Mutating a minibinder against a Myxococcus polyketide cyclase

The target is a polyketide cyclase from Myxococcus, with the sequence: MSHNMIHHSVHIRRRREDIFTVLADPERHESKWRPEVIEFRQVNDGPVGAGTRYQVSRQLMGRRSDASVEILRLEPPHMGEFHGTAGPFTFWGKYVLEPADGGTQIDIEARIGTKGATEAGASATLGERFKTAMFSALLRVGIVVFRREIAVDFRRLKTLIEAPTANQLFGFPESP

The starting binder has the sequence: MMSKKEIIKALLPAFKKVVKKLEKLREKLFDDPDDDDDDDLRKNFDRFERLFAILMNLFELLKELIDDDDDDD

Here is the predicted structure of the unmutated complex.
């Protein structure tokens, strides 16, 4: 039950309003800090908020994959909540930003599952049983990749936002 | 030319073998949680991710073949 959950925390020496503009505009910024992301494209019209949908092109270890993301809730500058699919996987996620220790504490929570898995019943065909076992095995080992990607990506985000070039990279306004 | 059933028979054991390798490697990643020998841990995660990419390719191919074989009935 809880073993498909991921928790991660990172502290970034930047005010949460700036960090939130990066996280909440993934079409513009996501590929800058998540190296597996090629493109994060909004596919429905309107300003970014609840109900915004994206198609995401990803590549890792020479393997291309596609994902979809929908924003469930967006409360600037405090939190974002989303769900979607990535290949055979489903996910839900939430990030929460709080001021702390001269910067921002970011707490990330994600739940990972698989799509299309059918519980094997007495009437399941052999093919359905193979697929159910394959999805189950894929989730057991895939959670390791997702957990590491989150940790690595947010460490990279911290490094980039705390670097001297952050304002130019992310379009942050100069200090008044 | 191999049939769909022959291809599934060849690929399903390969899928299972890669899963076993990944599960063993996962145990290695977590059996020593305070091991911060960065080079060895980084190499094991890199190997895990490469094997996982192979697993994903096998998964997609097998799933498509199994779905297609069911539709032939």
């Amino acid at each position: 039950m809880s073993h498909n959950m991921i928790h991660h925390s990172v502290h970034i020496r930047r005010r949460r309003e700036d960090i939130f503009t990066v996280l909440a505009d993934p079409e513009r910024h996501e590929s800058k800090w998540r190296p597996e992301v090629i493109e994060f494209r909004q596919v429905n019209d309107g300003p970014v908020g609840a109900g915004t949908r994206y198609q995401v092109s990803r590549q890792l270890m020479g393997r291309r994959s596609d994902a979809s993301v929908e924003i469930l809730r967006l409360e600037p500058p405090h939190m974002g909540e989303f769900h979607g699919t990535a290949g055979p996987f489903t996910f839900w996620g939430k990030y929460v930003l709080e001021p702390a220790d001269g910067g921002t504490q970011i707490d990330i929570e994600a739940r990972i599952g698989t799509k299309g898995a059918t519980e094997a019943g007495a009437s399941a065909t052999l093919g359905e049983r193979f697929k159910t076992a394959m999805f189950s095995a894929l989730l057991r080992v895939g959670i390791v990749v997702f957990r590491r990607e989150i940790a690595v990506d947010f460490r990279r985000l911290k490094t980039l936002i705390e670097a001297p070039t952050a304002n130019q990279l992310f379009g942050f306004p100069e200090s008044p | 030319m191999m049939s769909k059933k022959e291809i599934i028979k060849a690929l399903l054991p390969a899928f299972k073998k890669v899963v076993k390798k990944l599960e063993k490697l996962r145990e290695k990643l977590f059996d020593d949680p305070d091991d911060d020998d960065d080079d060895d841990l980084r190499k094991n995660f890199d190997r895990f991710e490469r094997l996982f990419a192979i697993l994903m390719n096998l998964f997609e191919l097998l799933k498509e073949l199994i779905d297609d074989d069911d539709d032939d009935d």

Every structure and every effect on binding described here is predicted by computation, not measured.

The first round changes F to Y at position 15, D to E at 46 and F to V at 52. In the starting design, our baseline, F15 touches target M134, D46 forms a salt bridge with target R148, and F52 nestles among target F89, L138, V141, G142 and V145. The predicted effect on binding is strongly negative. Y15 adds hydrogen bonds to the target backbone, but E46 has no lasting partner and V52 reaches only target M61. Valine is probably too small to replace the ring, though the other mutations may contribute.

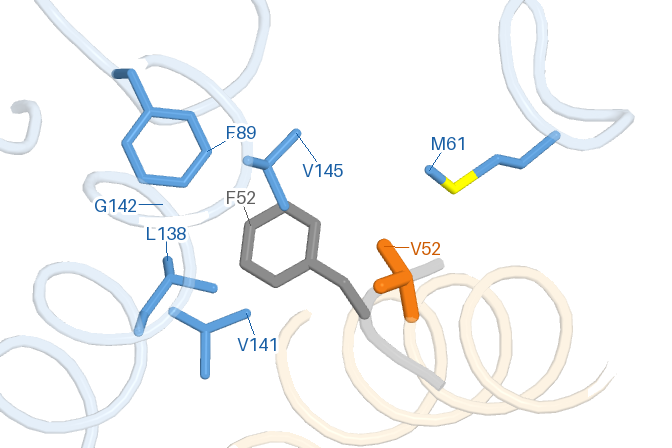
F to V at position 52 near target F89, L138, V141 and V145, with the old side chain gray, the new one orange and target residues blue. In every panel, a dashed line is a polar contact in that particular model; the text counts only contacts that most of the models share.

Round two changes F to S at position 45, which rests against target R148, and I to W at 66, which meets target G127, F130 and K131. In this variant, the modelled interaction is greatly weakened. S45 hydrogen-bonds to R148, and W66 trades G127 for target M134. Binder F48 and F52 also lose some hydrophobic contacts, so the smaller residue, the bulkier one or both may unsettle the helix.

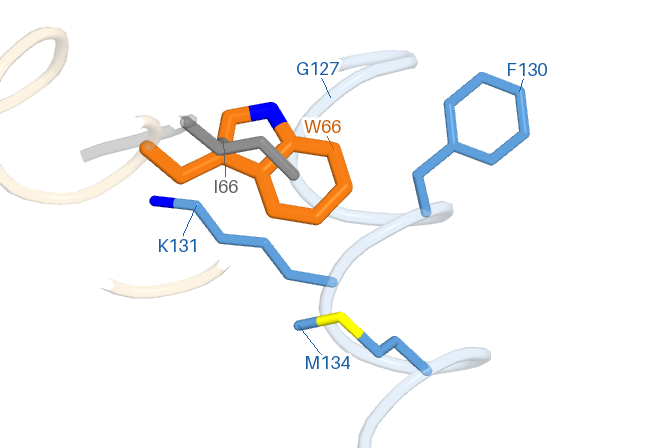
I to W at position 66, with target G127, F130, K131 and M134.

Round three changes A to Q at position 53 and M to Y at 56. A53 only grazes target M61 and R63, while M56 lies against target R63, P88, F89 and L138. The binder's predicted hold loosens sharply. Q53 touches M61, Y56 keeps only P88, and binder E60 loses its salt bridge to R63. A rigid ring may fit poorly where methionine can bend.

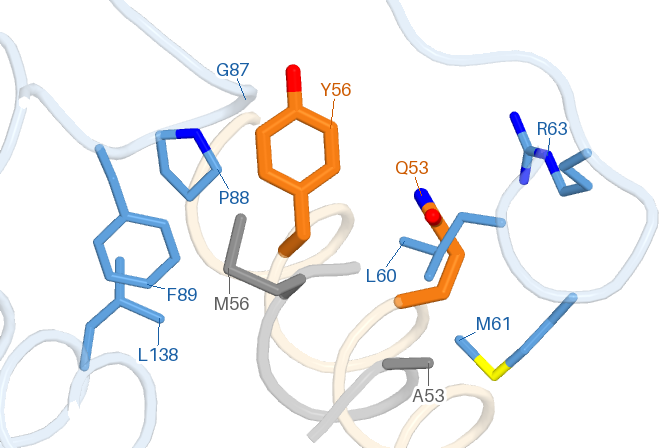
M to Y at position 56 and A to Q at 53, with target M61, R63, P88, F89 and L138.

Round four changes R to Y at position 42, which just brushes target R148, and F to R at 48, which covers target V141, V144 and V145. If the binder takes on both, its engagement is expected to be severely impaired. No reliable bound structure emerges, so there are no new contacts to read. A plausible cause is the cost of placing a charge against nonpolar valines.

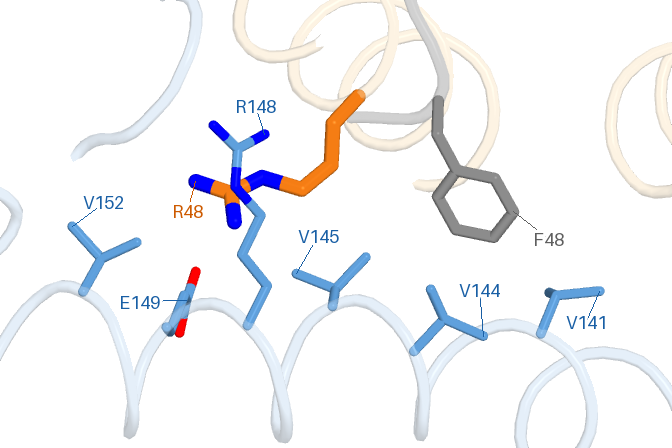
F to R at position 48, overlaid on the baseline's pose, near target V141, V144, V145 and R148.

Round five pairs A to Q at position 53, at the fringe of the interface, with F to H at 59, whose ring sits among target P88, M134, F135 and L138. The computed effect on binding is negative. Q53 now leans on target R63, and H59 keeps all of phenylalanine's neighbours, so lost contacts do not explain the result. Histidine's polarity may suit this greasy patch less well, although Q53 could also be responsible.

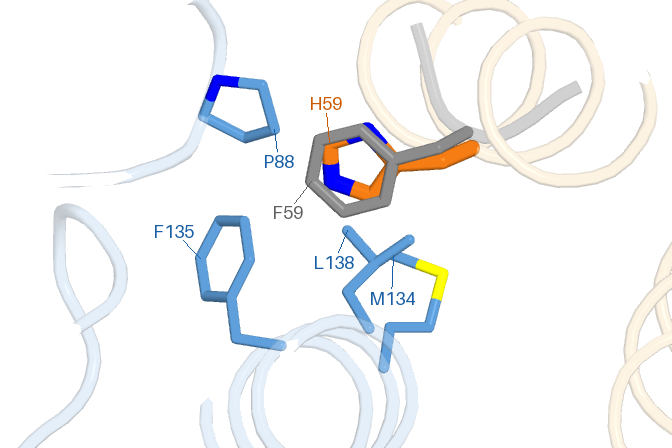
F to H at position 59, with target P88, M134, F135 and L138.

Round six changes F to P at position 15, beside target M134, and F to M at 48, over the target's valines. The predicted interaction is much weaker in this variant, and its placement on the target is uncertain. Proline lacks a backbone amide hydrogen and tends to break helices, which makes it a suspect, but the loss of the ring at 48 may matter too.

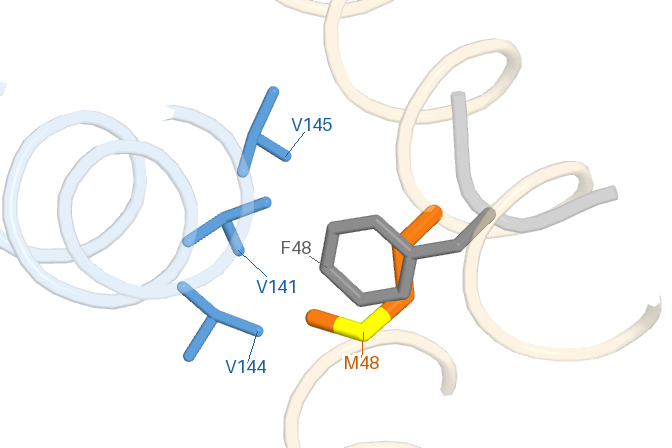
F to M at position 48, with target V141, V144 and V145.

Round seven changes E to D at positions 23 and 49, and F to M at 59. E23 pairs with target R140, E49 touches target M61 and pairs with target R148, and F59 occupies the patch around target F135. The modelled hold loosens drastically, leaving no trustworthy complex. Aspartate keeps the charge but has less reach and favors helices less, while methionine lacks a broad, flat face. Any of these could contribute.

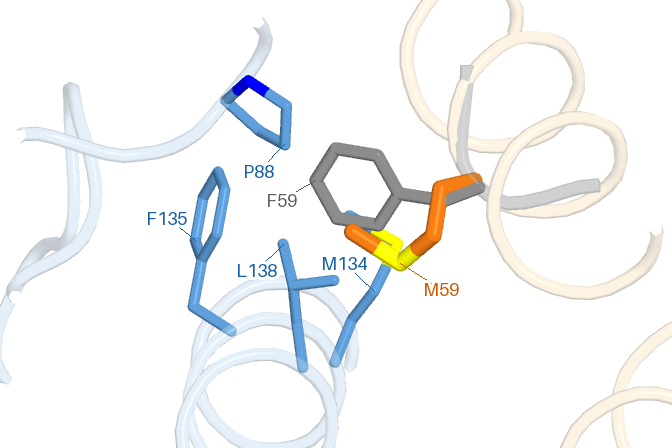
F to M at position 59, with target P88, M134, F135 and L138.

Round eight changes F to E at position 45, against target R148, and E to V at 60, which forms a salt bridge with target R63. With these mutations, engagement is predicted to be impaired. E45 makes its own salt bridge to R148, while V60 has no stable contact. Binder F48 and F52 shed the same contacts as with serine at 45, hinting that a ring there supports its neighbours. The new ion pair apparently cannot offset the combined losses.

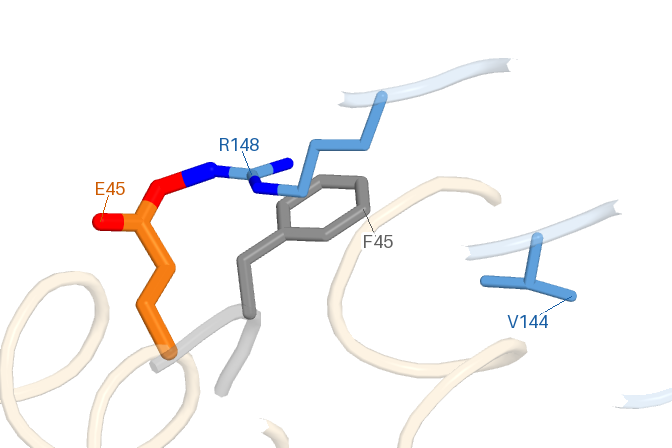
F to E at position 45, with target V144 and R148.

Round nine changes R to M at position 26, which lies on target V144, and D to W at 67, the salt-bridge partner of target K131. The predicted effect on binding is strongly negative, and no dependable binding arrangement is found. Tryptophan cannot pair with lysine as aspartate does, and methionine lacks arginine's polar tip, but the cause remains unresolved.

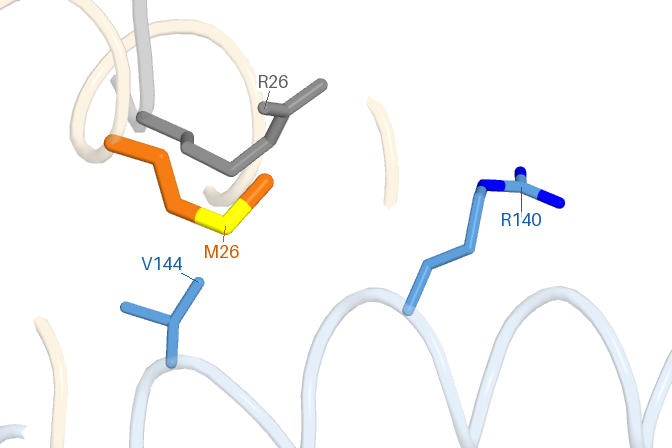
R to M at position 26, with target R140 and V144.

Round ten changes L to Q at position 12, next to target F130, and M to L at 56, against target R63, P88, F89 and L138. In this variant, the computed interaction is strengthened, and it becomes the baseline. Q12 still touches F130, which binder K16 and L62 now reach too, and L56 keeps all its predecessor's partners except F89. Leucine may help by being compact, nonpolar and comfortable in a helix, though the gain cannot be assigned to either mutation alone.

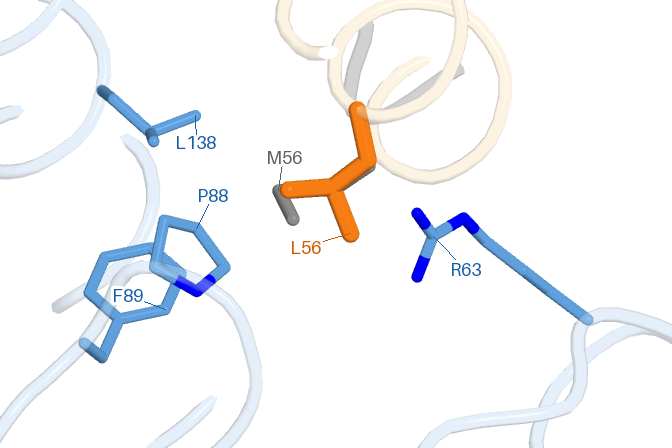
M to L at position 56, with target R63, P88, F89 and L138.

Round eleven changes L to Q at position 56 and F to W at 59. L56 meets target R63, P88 and L138, and F59 shares the latter two while also touching target M134 and F135. The predicted hold loosens greatly. Q56 retains only R63, W59 keeps the same neighbours, and binder R26 loses a hydrogen bond that the baseline makes to the backbone of target R140. Glutamine may be too polar for this surface, and tryptophan too large.

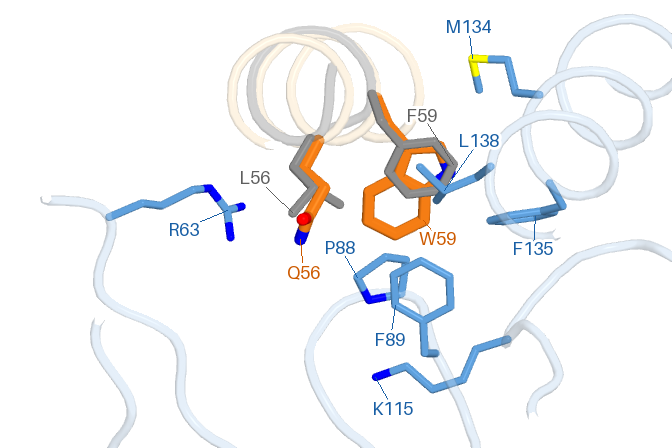
F to W at position 59 and L to Q at 56, with target R63, P88, M134, F135 and L138.

Round twelve changes D to N at position 46, K to V at 63 and I to V at 66. In the current baseline, D46 only skims target M61, K63 lies on target F135, and I66 meets target G127. Engagement is expected to be roughly preserved, so the baseline stays. N46 settles against M61, V63 shifts to target K131, and V66 touches G127 and target F130. These positions flank the hydrophobic centre, which may explain why this combination is tolerated.

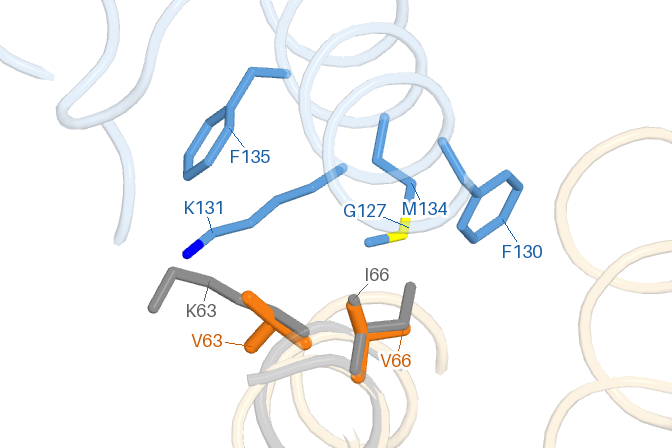
I to V at position 66 and K to V at 63, with target G127, F130, K131 and F135.

Round thirteen changes F to E at position 45, F to M at 48 and E to W at 60, whose original side chains meet target R148, the target's valines and target R63, respectively. The modelled effect on binding is strongly negative. E45 again pairs with R148, M48 keeps target V145 but slides toward R148, and W60 touches target P88 instead of R63. Reduced cover of the valines and the lost salt bridge are both plausible costs.

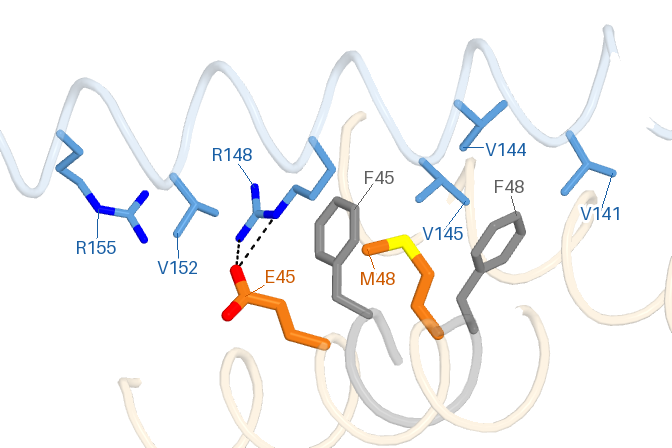
F to M at position 48 and F to E at 45, with target V141, V144, V145 and R148.

Round fourteen changes K to I at position 16, L to M at 22 and D to N at 73. K16 touches target F130, L22 touches target V141, and D73, at the tail, has no regular target contact. The interaction is predicted to strengthen, and this variant becomes the baseline. I16 and M22 keep the same partners and N73 stays free, while binder F52 gains target L60 and binder L56 loses target L138. These small shifts explain little, but isoleucine is plausibly a better neighbour than charged lysine for an aromatic ring.

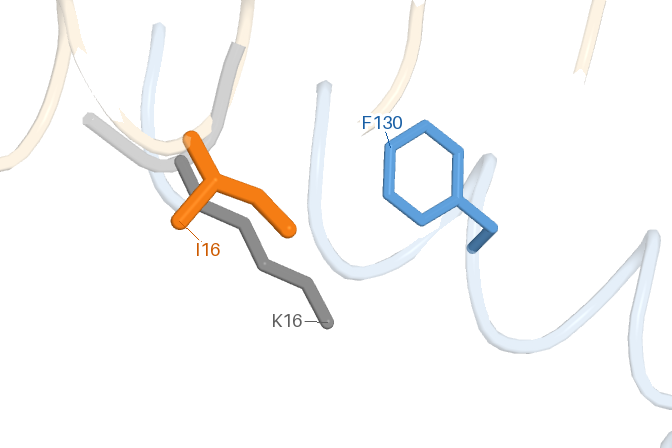
K to I at position 16, with target F130.

Round fifteen changes A to K at position 14, which does not engage the target, and F to W at 45, against target R148. The computed hold is essentially unchanged, and the baseline stays. K14 also stays clear of the target. W45 keeps R148 and adds target V144, while binder F48 loses target V141. Unlike serine or glutamate, tryptophan preserves an aromatic face for the arginine, which may be why it is tolerated.

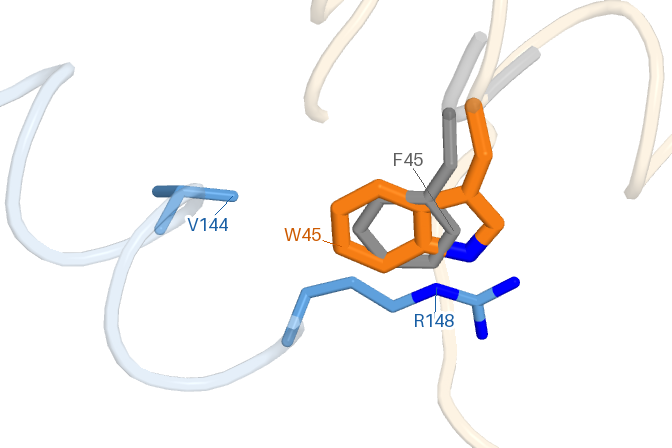
F to W at position 45, with target V144 and R148.

The best design overall comes from round fourteen. It carries Q12, I16, M22, L56 and N73, has a confidently modelled interface, and is predicted to bind better than the start.

Its sequence is: MMSKKEIIKALQPAFIKVVKKMEKLREKLFDDPDDDDDDDLRKNFDRFERLFAILLNLFELLKELIDDDDDDN

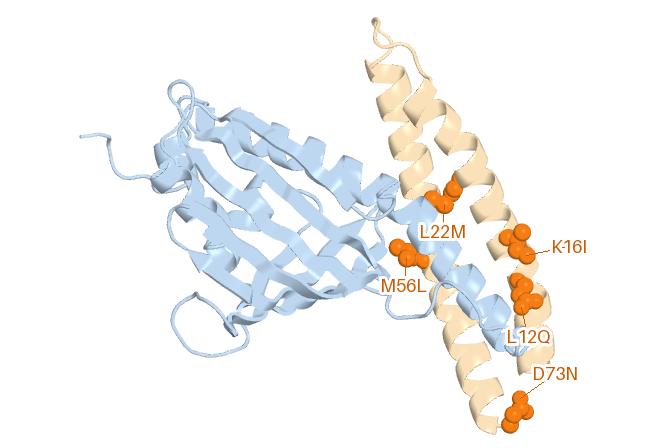
The final complex, with the target pale blue, the binder pale orange and side chains that differ from the start as orange spheres.

Because mutations always come in groups here, the lessons for single positions are inferences. The predictions favor a hydrophobic centre on the binder's second helix: F48 over the target's valines, F52 between target F89 and V145, and F59 among target P88, M134, F135 and L138. Every variant replacing one of these phenylalanines is predicted to bind less well. They also favor leucine at 56 and an aromatic ring at 45, beside target R148. On the first helix, they favor nonpolar F15, I16, V19 and M22 along the target surface from F130 to V141.

Around this centre, the predictions favor keeping the binder's acidic E23, E60 and D67 opposite target R140, R63 and K131, with binder R26 against target V144. Positions 14, 46, 63 and 66 show some latitude, although the variants with E46 or W66 fare poorly. The things to avoid, on this computed evidence, are polar or undersized residues in the centre, larger rings at 56 or 59, proline within a helix, and giving up aromatic packing for a new hydrogen bond or salt bridge.